# Substitutions in an antibody Fv modelled against antibiotic biosynthesis monooxygenase

## The starting design and its site

The starting design is an antibody Fv that sits against a helical stretch of the antibiotic biosynthesis monooxygenase from Uruburuella suis, and against the loop and strand that follow it.

Starting design: VH: QVQLQQSGTELMRPGASVKISCKAFGYNIIFSIVNWMKQRPGQGLDWIGYIFPLFELATNNRKFKGKATLTVDRSSSTAYMELSSLTSEDSAVYYCARTTLTTRSFDYWGQGTLVTVSA VL: DIVLTQSPTYLAVSLGQRATISCRASESDDDDLKYQMHWYQQKPGQPPKLLIYRASKLASGIPARFSGSGSRTDFTLTINPVETDDVATYYCQQGNLSGITFGSGTKLEIK

Target: MIIVAGSVEFNTADYQALKADILSLEAATRQENGCLYYSFALAAQDADTTQITLLEKWQSQAALDAHLKQASLKAFAEKGLQKARNVQIKMYDVTGEREVVIG

Modelled complex:
């Protein structure tokens, strides 16, 4: 199981221009085989700066590799990376998970 | 211990092609962007293009479209640039350099490859 | 393409003094370039070396006497105090993925 997590920062005007692409990417990706979770969520925003928190959960490296080869993702990644001010993303190999118990 | 090691000096004739290698050590080349730069003697730097293996993205500066072809061999962790139809204008030092998503800059450079094109 | 104009082209500074190098981008009304503006040092026969990234962040292993500042289209590299090891050519560079351009360079000498 693979977790992909991090943050991306945009100029707020650039984020507004990409917002629909982000929502479409999320919707399409959630339908892919092996996608267990996929979110590029707004974390903070002011007039100049928009911060996105991303979190992805994939069944396997093979599922993530298939996702990364899709033409729609390649086009989005090229546009997004060109506009991003700061990108901090890591992949984590995960051997297990357990429920959080509160109380 | 990140290091980029380029192939050695190339003495070429006009009209030939040359393929320059850039081998990555100390990191996984798939997750980094490899850029190529040209520097003619006593002059500044021209950006040629990039290759990003993770997304299978590659783009040349318009000035080098049709001149430079960028590839990567994941198994050997080596990036390549092929220069075609060489002329004296192609005589320069060529650099590969790494960009990670975090730094967004060229944080490590190869030592450079001198290409000399002469009759 | 964004044209980067560096000034001065040649800079002679006494040992121990301050050197200031300017980089101005042709695009002034688009984005703030501080997130994609970087500075490099190059000595003869060597590849460029990253000094400052994203206008003001000090690269790993670079002495604190190097600093960068600026925003939008006007950027400055400062070396204070200047040492003999600083004799080199300095380049600014802008761009994130494509459309990358370099300044024409500033050659620093000790007078």
């Amino acid at each position: 199981m693979i977790i992909v997590a991090g943050s991306v920062e945009f100029n707020t005007a650039d984020y507004q221009a990409l917002k629909a692409d982000i929502l479409s990417l999320e919707a399409a990706t959630r339908q892919e085989n092996g996608c267990l979770y996929y979110s590029f969520a707004l974390a903070a925003q002011d007039a100049d700066t928009t911060q996105i928190t991303l979190l992805e959960k994939w069944q396997s490296q093979a599922a993530l590799d298939a996702h990364l080869k899709q033409a729609s993702l390649k086009a989005f990644a090229e546009k997004g990376l060109q506009k991003a001010r700061n990108v901090q993303i890591k992949m984590y190999d995960v051997t297990g998970e357990r429920e959080v118990v509160i109380g | 211990q990140v290091q980029l090691q380029q192939s050695g000096t190339e003495l070429m004739r006009p009209g030939a092609s040359v393929k320059i290698s850039c081998k990555a050590f100390g990191y996984n080349i798939i997750f980094s962007i490899v850029n190529w730069m040209k520097q003619r003697p006593g002059q500044g730097l021209d950006w040629i293009g990039y290759i990003f293996p993770l997304f299978e993205l590659a783009t040349n500066n318009r000035k080098f479209k049709g001149k430079a072809t960028l590839t990567v061999d994941r198994s050997s962790s080596t990036a390549y640039m092929e220069l075609s139809s060489l002329t004296s204008e192609d005589s320069a030092v060529y650099y590969c350099a790494r960009t990670t998503l975090t730094t967004r800059s060229f944080d490590y450079w190869g030592q450079g490859t001198l290409v000399t094109v002469s009759a | 393409d964004i044209v980067l104009t560096q000034s001065p082209t040649y800079l002679a500074v006494s040992l121990g003094q301050r050197a200031t190098i300017s980089c101005r981008a042709s695009e002034s009304d688009d984005d703030d370039l501080k997130y994609q503006m970087h500075w490099y040092q190059q000595k003869p026969g060597q590849p460029p070396k990253l000094l400052i990234y994203r206008a003001s962040k000090l690269a790993s292993g670079i002495p604190a006497r190097f600093s960068g500042s600026g925003s939008r289209t006007d950027f400055t590299l400062t070396i204070n105090p200047v040492e003999t090891d600083d004799v080199a050519t300095y380049y600014c560079q802008q761009g994130n993925l494509s459309g990358i351009t370099f300044g024409s360079g500033t050659k620093l000498e000790i007078k």

All structures are computed, and every effect on binding described here comes from a calculated assessment of the interface rather than from an experiment. Binder residues carry the prefix H: (heavy chain) or L: (light chain), and residues without a prefix belong to the target. Numbering runs sequentially along each chain and follows no antibody scheme.

CDR-H2 covers the helical stretch. H:Phe52, H:Leu54 and H:Phe55 meet a nonpolar surface formed by Leu68, Leu73, Ala77 and Leu81, while H:Glu56 forms a salt bridge with Lys74. From CDR-H3, H:Leu101 rests against Leu81 and Val87, and in CDR-H1, H:Phe31 lies on Met91. The light chain hydrogen-bonds to Gln82, Ala84 and Asn86 and places L:Tyr35 against Arg85. Each step alters the running best, initially this design, and is compared with it.

## The target loop and its neighbouring helix

Step 1 combines H:p.Ile30Thr with L:p.Gln36Phe and is predicted to improve binding. L:Gln36 has no persistent contact with the target, whereas the phenylalanine lies against Ala84 and Arg85. An aromatic ring suits the methyl group of alanine and the long side chain of arginine, and this packing may outweigh the hydrogen bonds lost to Glu78 and Asn86. The backbone of H:Glu56 also gains a hydrogen bond to Lys74. Position H:30 makes no lasting contact in either form, although an indirect contribution is possible. Both substitutions are carried forward.

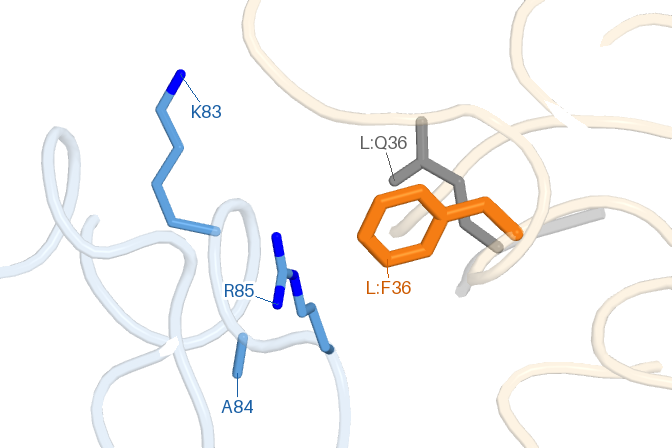
L:p.Gln36Phe beside Lys83, Ala84 and Arg85, with the old side chain in gray, the new one in orange and target residues in blue. Only one of the repeated predictions is pictured each time, with dashes for its possible hydrogen bonds; the text counts only contacts that most of the models share.

In step 2, L:p.Phe36Leu and L:p.Asn96Gln are predicted to diminish binding. The leucine does not maintain the ring's packing on Ala84 and Arg85. The glutamine, one methylene longer than asparagine, loses both the packing on Gln82 and the hydrogen bond to its backbone. Each substitution preserves general chemical character, which suggests that shape and reach matter here. Neither is kept.

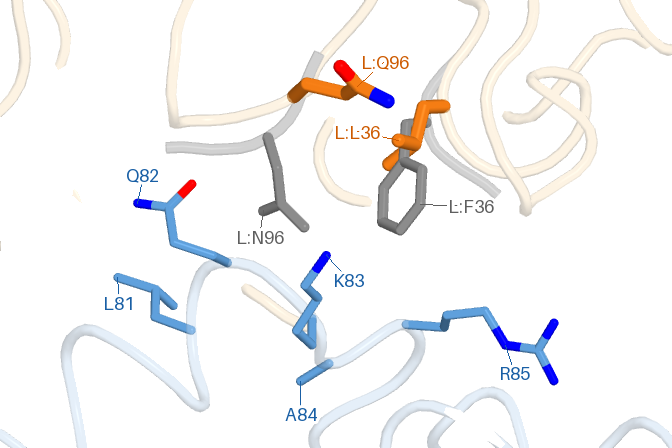
L:p.Phe36Leu and L:p.Asn96Gln with target residues Leu81 to Arg85.

Step 3 introduces H:p.Leu101Met and L:p.Leu97Asn, a pair predicted to impair binding severely. The methionine keeps contact with Leu81 but gives up Val87, and neighbouring H:Thr102 loses its hydrogen bond to the Val87 backbone. Where L:Leu97 rests on Leu81 and Gln82, the asparagine only grazes Gln82 and Lys83. Reduced nonpolar coverage at both positions is a plausible cause, and the running best stands.

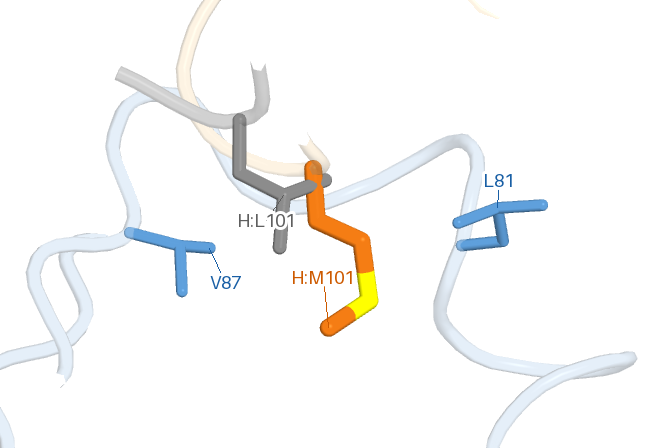
H:p.Leu101Met with target Leu81 and Val87.

Step 4, H:p.Leu101Tyr with L:p.Phe36Val, is predicted to destabilize the complex greatly. The variant has no reliable modelled placement, so its contacts cannot be read. Tyrosine may be too bulky for the leucine's site at Leu81 and Val87, and valine may be too short to reach Ala84 and Arg85. The pair is discarded.

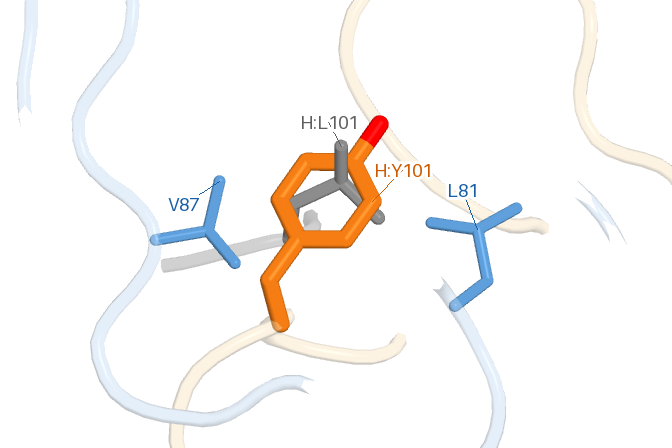
H:p.Leu101Tyr with target Leu81 and Val87.

H:p.Phe55Arg and H:p.Arg104Lys, in step 5, are predicted to diminish binding sharply. In the running best, H:Phe55 covers Leu73, Lys74 and Ala77, and H:Arg104 hydrogen-bonds to the Leu81 backbone. The variant's arrangement is uncertain, but a positive charge would be expected to fit poorly on a largely nonpolar patch beside a lysine. Neither substitution is retained.

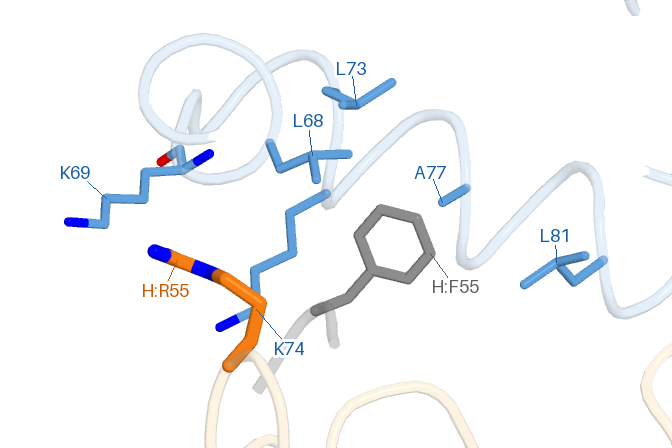
H:p.Phe55Arg overlaid on the earlier design's pose, near target Leu68, Leu73, Lys74, Ala77 and Leu81.

Step 6 pairs H:p.Glu56Asp with H:p.Arg104Asn and is predicted to boost binding. The aspartate preserves the hydrogen bond from its own backbone to Lys74. The asparagine exchanges the arginine's bond to the Leu81 backbone for one to the Ala84 backbone, and it also lies against Arg85. Meanwhile, H:Leu101 gains main-chain hydrogen bonds with the backbones of Asn86 and Val87.

A shorter, neutral side chain may let CDR-H3 settle closer to the target loop. The light chain gives up some contacts, including a salt bridge from L:Asp31 to Arg85, but the computed balance is favourable. Both substitutions enter the running best.

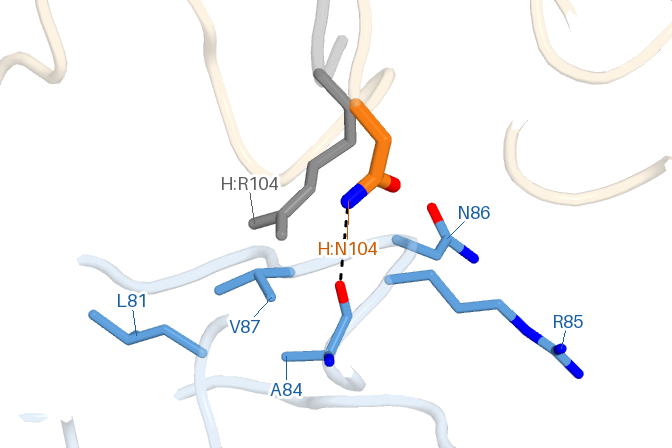
H:p.Arg104Asn with target Leu81 and Ala84 to Val87.

## The target strand and the light-chain contacts

In step 7, H:p.Phe31Tyr and L:p.Asn96Ser are predicted to impair binding strongly. Tyrosine lies on Met91 just as phenylalanine does. L:Asn96, however, bonds to the backbones of both Leu81 and Gln82, and the shorter serine reaches only Gln82. CDR-H3 also loses the H:Leu101 bond to Asn86 and the H:Asn104 packing on Arg85. The contacts point toward the serine as the cause, although this step does not isolate it. The variant is set aside.

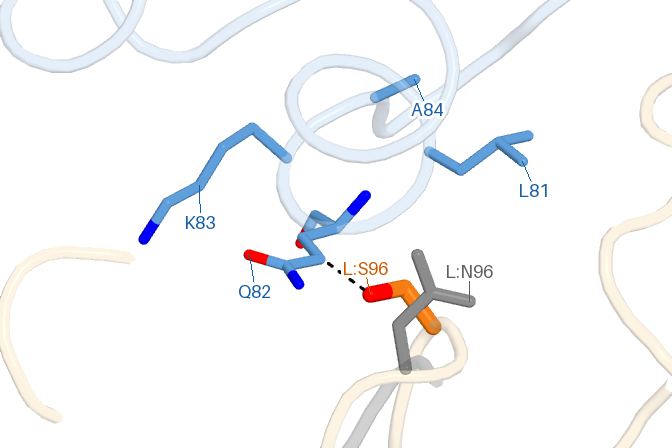
L:p.Asn96Ser with target residues Leu81 to Ala84.

Step 8 makes H:p.Thr102Ile and L:p.Tyr35Glu, which together are predicted to destabilize the complex markedly. No dependable structure emerges. H:Thr102 hydrogen-bonds to the Val87 backbone in the running best, and isoleucine lacks the hydroxyl needed for that bond. The other substitution removes the ring that lies on Arg85. Either could contribute, and the running best is unchanged.

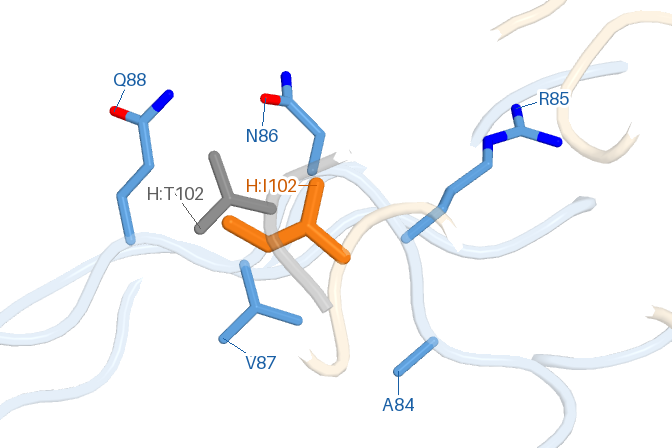
H:p.Thr102Ile overlaid on the earlier design's pose, with target residues Ala84 to Gln88.

Step 9, H:p.Phe31Tyr with H:p.Thr100Asn, is predicted to stabilize the complex. The ring at H:31 stays on Met91, and neither residue at H:100 touches the target consistently. The new feature is a main-chain hydrogen bond between H:Thr102 and Asn86. A small adjustment of CDR-H3 could account for it, but the direct contacts do not reveal which substitution is responsible. Both are carried forward, and the tolerance of tyrosine here adds to the suspicion about the serine in step 7.

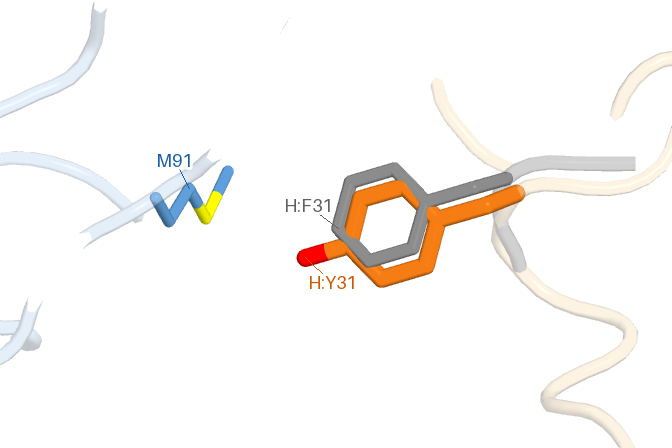
H:p.Phe31Tyr with target Met91.

For step 10, L:p.Phe36Ile and L:p.Leu97Glu are predicted to diminish binding greatly. Beforehand, L:Phe36 lies against Lys83 and Arg85, and L:Leu97 against Leu81. The variant cannot be positioned with any certainty. Isoleucine lacks the ring's flat surface, and glutamate would bring a negative charge beside nonpolar Leu81 and near Glu78, so both are plausible liabilities. Neither is adopted.

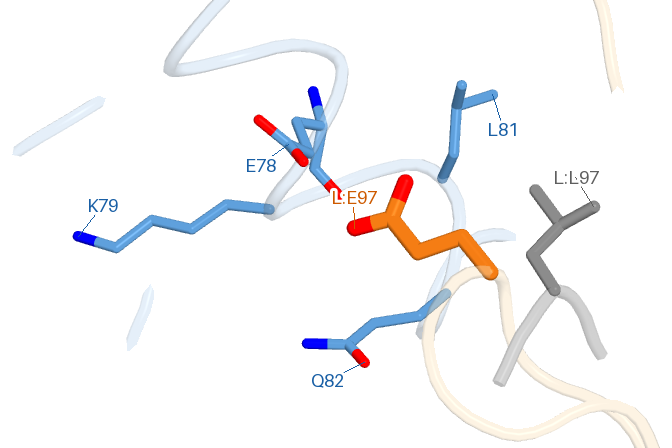
L:p.Leu97Glu with target Glu78, Lys79, Leu81 and Gln82.

## The helical face and the adjoining loop

Step 11 combines H:p.Phe55Leu with L:p.Tyr35Glu and is predicted to leave binding essentially unchanged. The leucine keeps Leu73 and picks up Leu68, but no longer covers Ala77 or Leu81. The glutamate still lies against Arg85 and adds a salt bridge to it, while the positive L:Arg54 comes close to that same arginine. These gains and losses may cancel. Because glutamate is accommodated here, H:p.Thr102Ile becomes the likelier cause of the step 8 result, though the backgrounds differ. The step 9 design remains the running best.

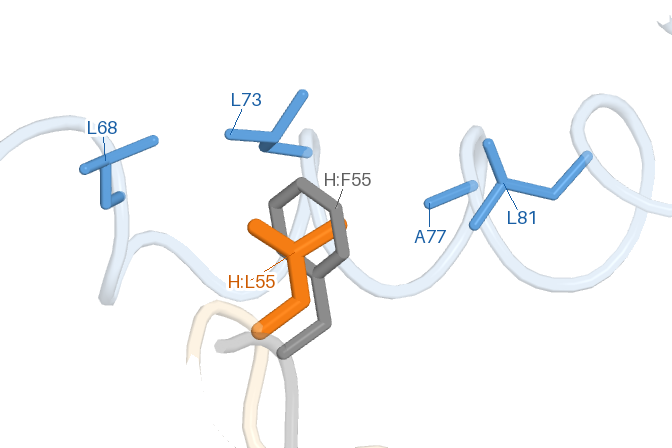
H:p.Phe55Leu with target Leu68, Leu73, Ala77 and Leu81.

In step 12, H:p.Phe52Leu and H:p.Leu54His are predicted to impair binding heavily. The leucine at H:52 loses the ring's contact with Leu81, and H:Phe55 also comes away from that residue. The histidine sits more fully on Leu68 than its predecessor, and H:Tyr50 and H:Thr59 gain hydrogen bonds to Glu78. These additions apparently do not compensate for uncovering Leu81, and the pair is dropped.

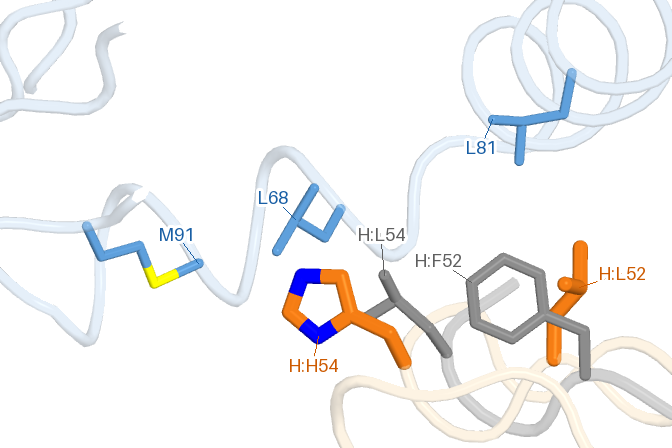
H:p.Leu54His and H:p.Phe52Leu with target Leu68, Leu81 and Met91.

Step 13, H:p.Leu101Asp with L:p.Tyr35Phe, is predicted to destabilize the complex severely. H:Leu101 ordinarily rests on Val87 while its main chain pairs with Asn86 and Val87, and a carboxylate would probably be costly to bury there. Removing the hydroxyl from the ring on Arg85 seems the milder change, but the model is too uncertain to confirm this. The running best is retained.

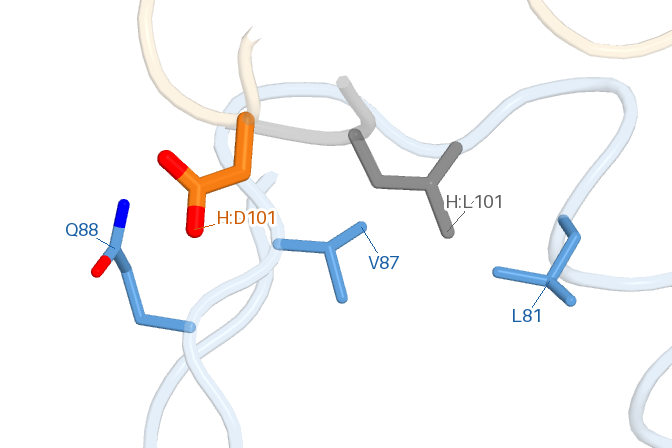
H:p.Leu101Asp with target Leu81, Val87 and Gln88.

H:p.Asp56Leu and H:p.Thr102Gln make up step 14 and are predicted to diminish binding. Both positions keep the hydrogen bonds made by their own backbones, but their side-chain interactions change. Leucine cannot form the salt bridge that H:Asp56 makes with Lys74 in the running best. Glutamine touches Gln88 but loses the threonine's bond to the Val87 backbone. L:Asp31 also approaches the like-charged Asp14. Any of these changes could contribute, and neither substitution is kept.

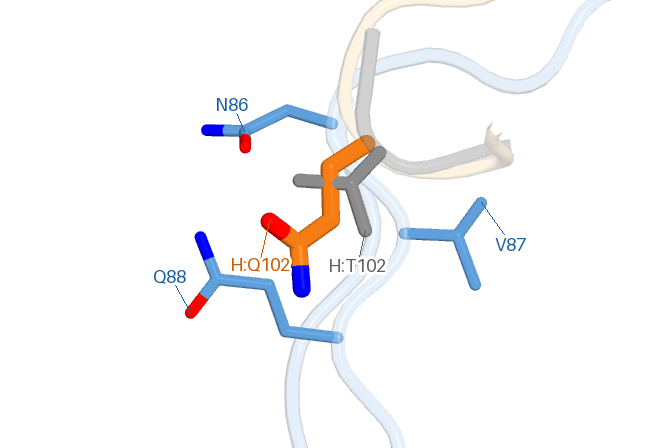
H:p.Thr102Gln with target Asn86, Val87 and Gln88.

Step 15 introduces H:p.Leu57Gln and H:p.Asn104Glu and is predicted to impair binding greatly. Without a trustworthy placement, only the former contacts offer guidance. Glutamine would put a polar amide where leucine spans Lys74, Ala77 and Glu78. Glutamate might attract Arg85, but unlike asparagine it cannot donate a side-chain hydrogen bond to a backbone carbonyl such as that of Ala84. The running best stays in place.

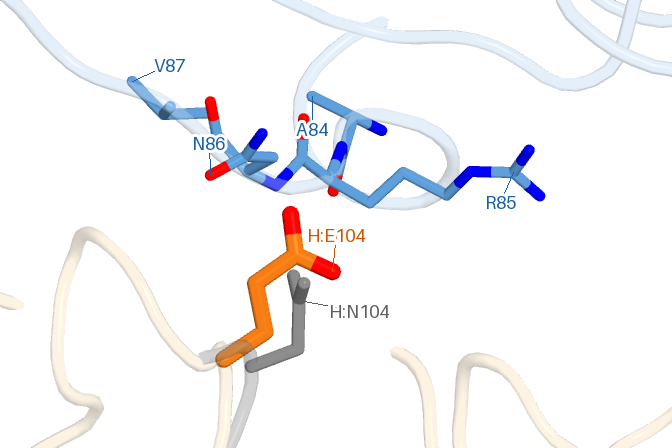
H:p.Asn104Glu overlaid on the earlier design's pose, with target residues Ala84 to Val87.

In step 16, H:p.Leu57Tyr and H:p.Leu101Ser are predicted to destabilize the complex strongly. The binding geometry is again unresolved. Tyrosine may crowd the helix around Ala77, while serine offers little nonpolar surface to Val87. Both leucines are retained.

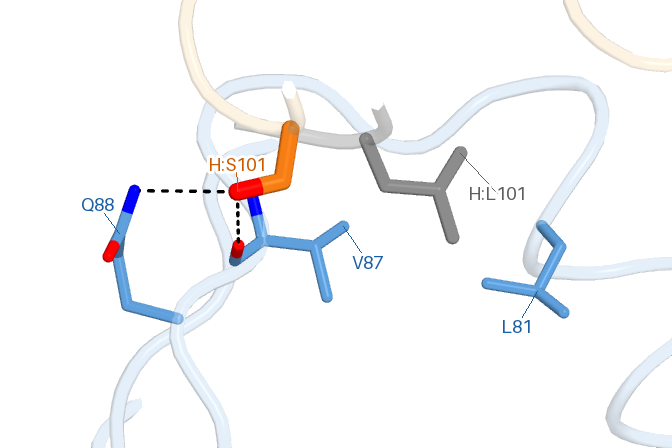
H:p.Leu101Ser with target Leu81, Val87 and Gln88.

Step 17 pairs H:p.Phe55Arg with L:p.Phe36Ile and is predicted to diminish binding sharply. It removes one ring from Leu73, Ala77 and Leu81 and another from Lys83 and Arg85, and no well-defined complex results. The outcome agrees with steps 5 and 10, although neither substitution is ever examined alone. The pair is not carried forward.

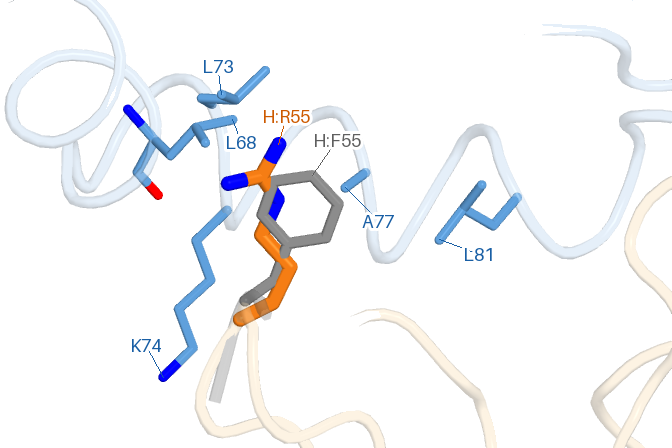
H:p.Phe55Arg overlaid on the earlier design's pose, with target Leu68, Leu73, Lys74, Ala77 and Leu81.

## The interface as a whole

The overall best is the step 9 design, which is predicted to improve binding greatly over the start. It carries H:p.Ile30Thr, H:p.Phe31Tyr, H:p.Glu56Asp, H:p.Thr100Asn, H:p.Arg104Asn and L:p.Gln36Phe, and its interface is modelled with confidence.

Final design: VH: QVQLQQSGTELMRPGASVKISCKAFGYNITYSIVNWMKQRPGQGLDWIGYIFPLFDLATNNRKFKGKATLTVDRSSSTAYMELSSLTSEDSAVYYCARTNLTTNSFDYWGQGTLVTVSA VL: DIVLTQSPTYLAVSLGQRATISCRASESDDDDLKYFMHWYQQKPGQPPKLLIYRASKLASGIPARFSGSGSRTDFTLTINPVETDDVATYYCQQGNLSGITFGSGTKLEIK

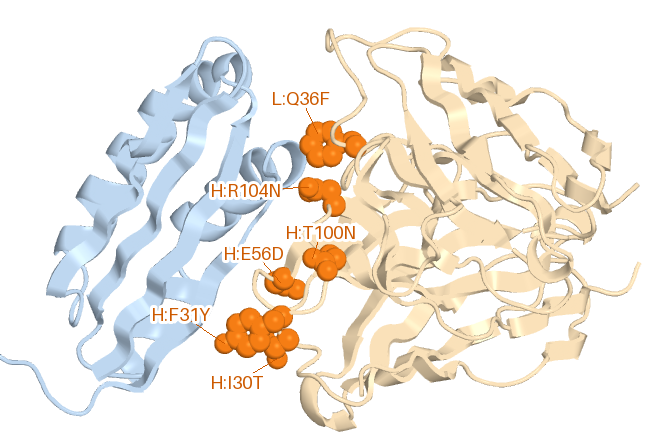
The whole final complex, with the target in pale blue, the binder in pale orange and the side chains that differ from the start as orange spheres.

Because the substitutions come in pairs, preferences at single positions remain inferences. On the helical face, the predictions favour nonpolar coverage of Leu73, Ala77 and especially Leu81, supplied by H:Phe52, H:Phe55, H:Leu57 and L:Leu97, with an acidic residue at H:56 beside Lys74. Leucine appears tolerable at H:55. They also favour aromatic rings at H:31, on Met91, and at L:36, on Lys83 and Arg85, while L:35 can meet Arg85 with tyrosine or apparently glutamate.

From Leu81 to Val87, the predictions favour hydrogen bonds to the target backbone. Compact, neutral side chains of suitable reach provide them at H:Thr102, H:Asn104 and L:Asn96, together with the CDR-H3 main chain. Leucine is preferred at H:101, where variants bearing methionine, tyrosine, aspartate or serine all fare far worse. The predictions disfavour charged or polar groups at the nonpolar contacts, aliphatic replacements for the rings at H:52 and L:36, and changes in length or chemistry that break the bonds to the target backbone, even when those changes look conservative.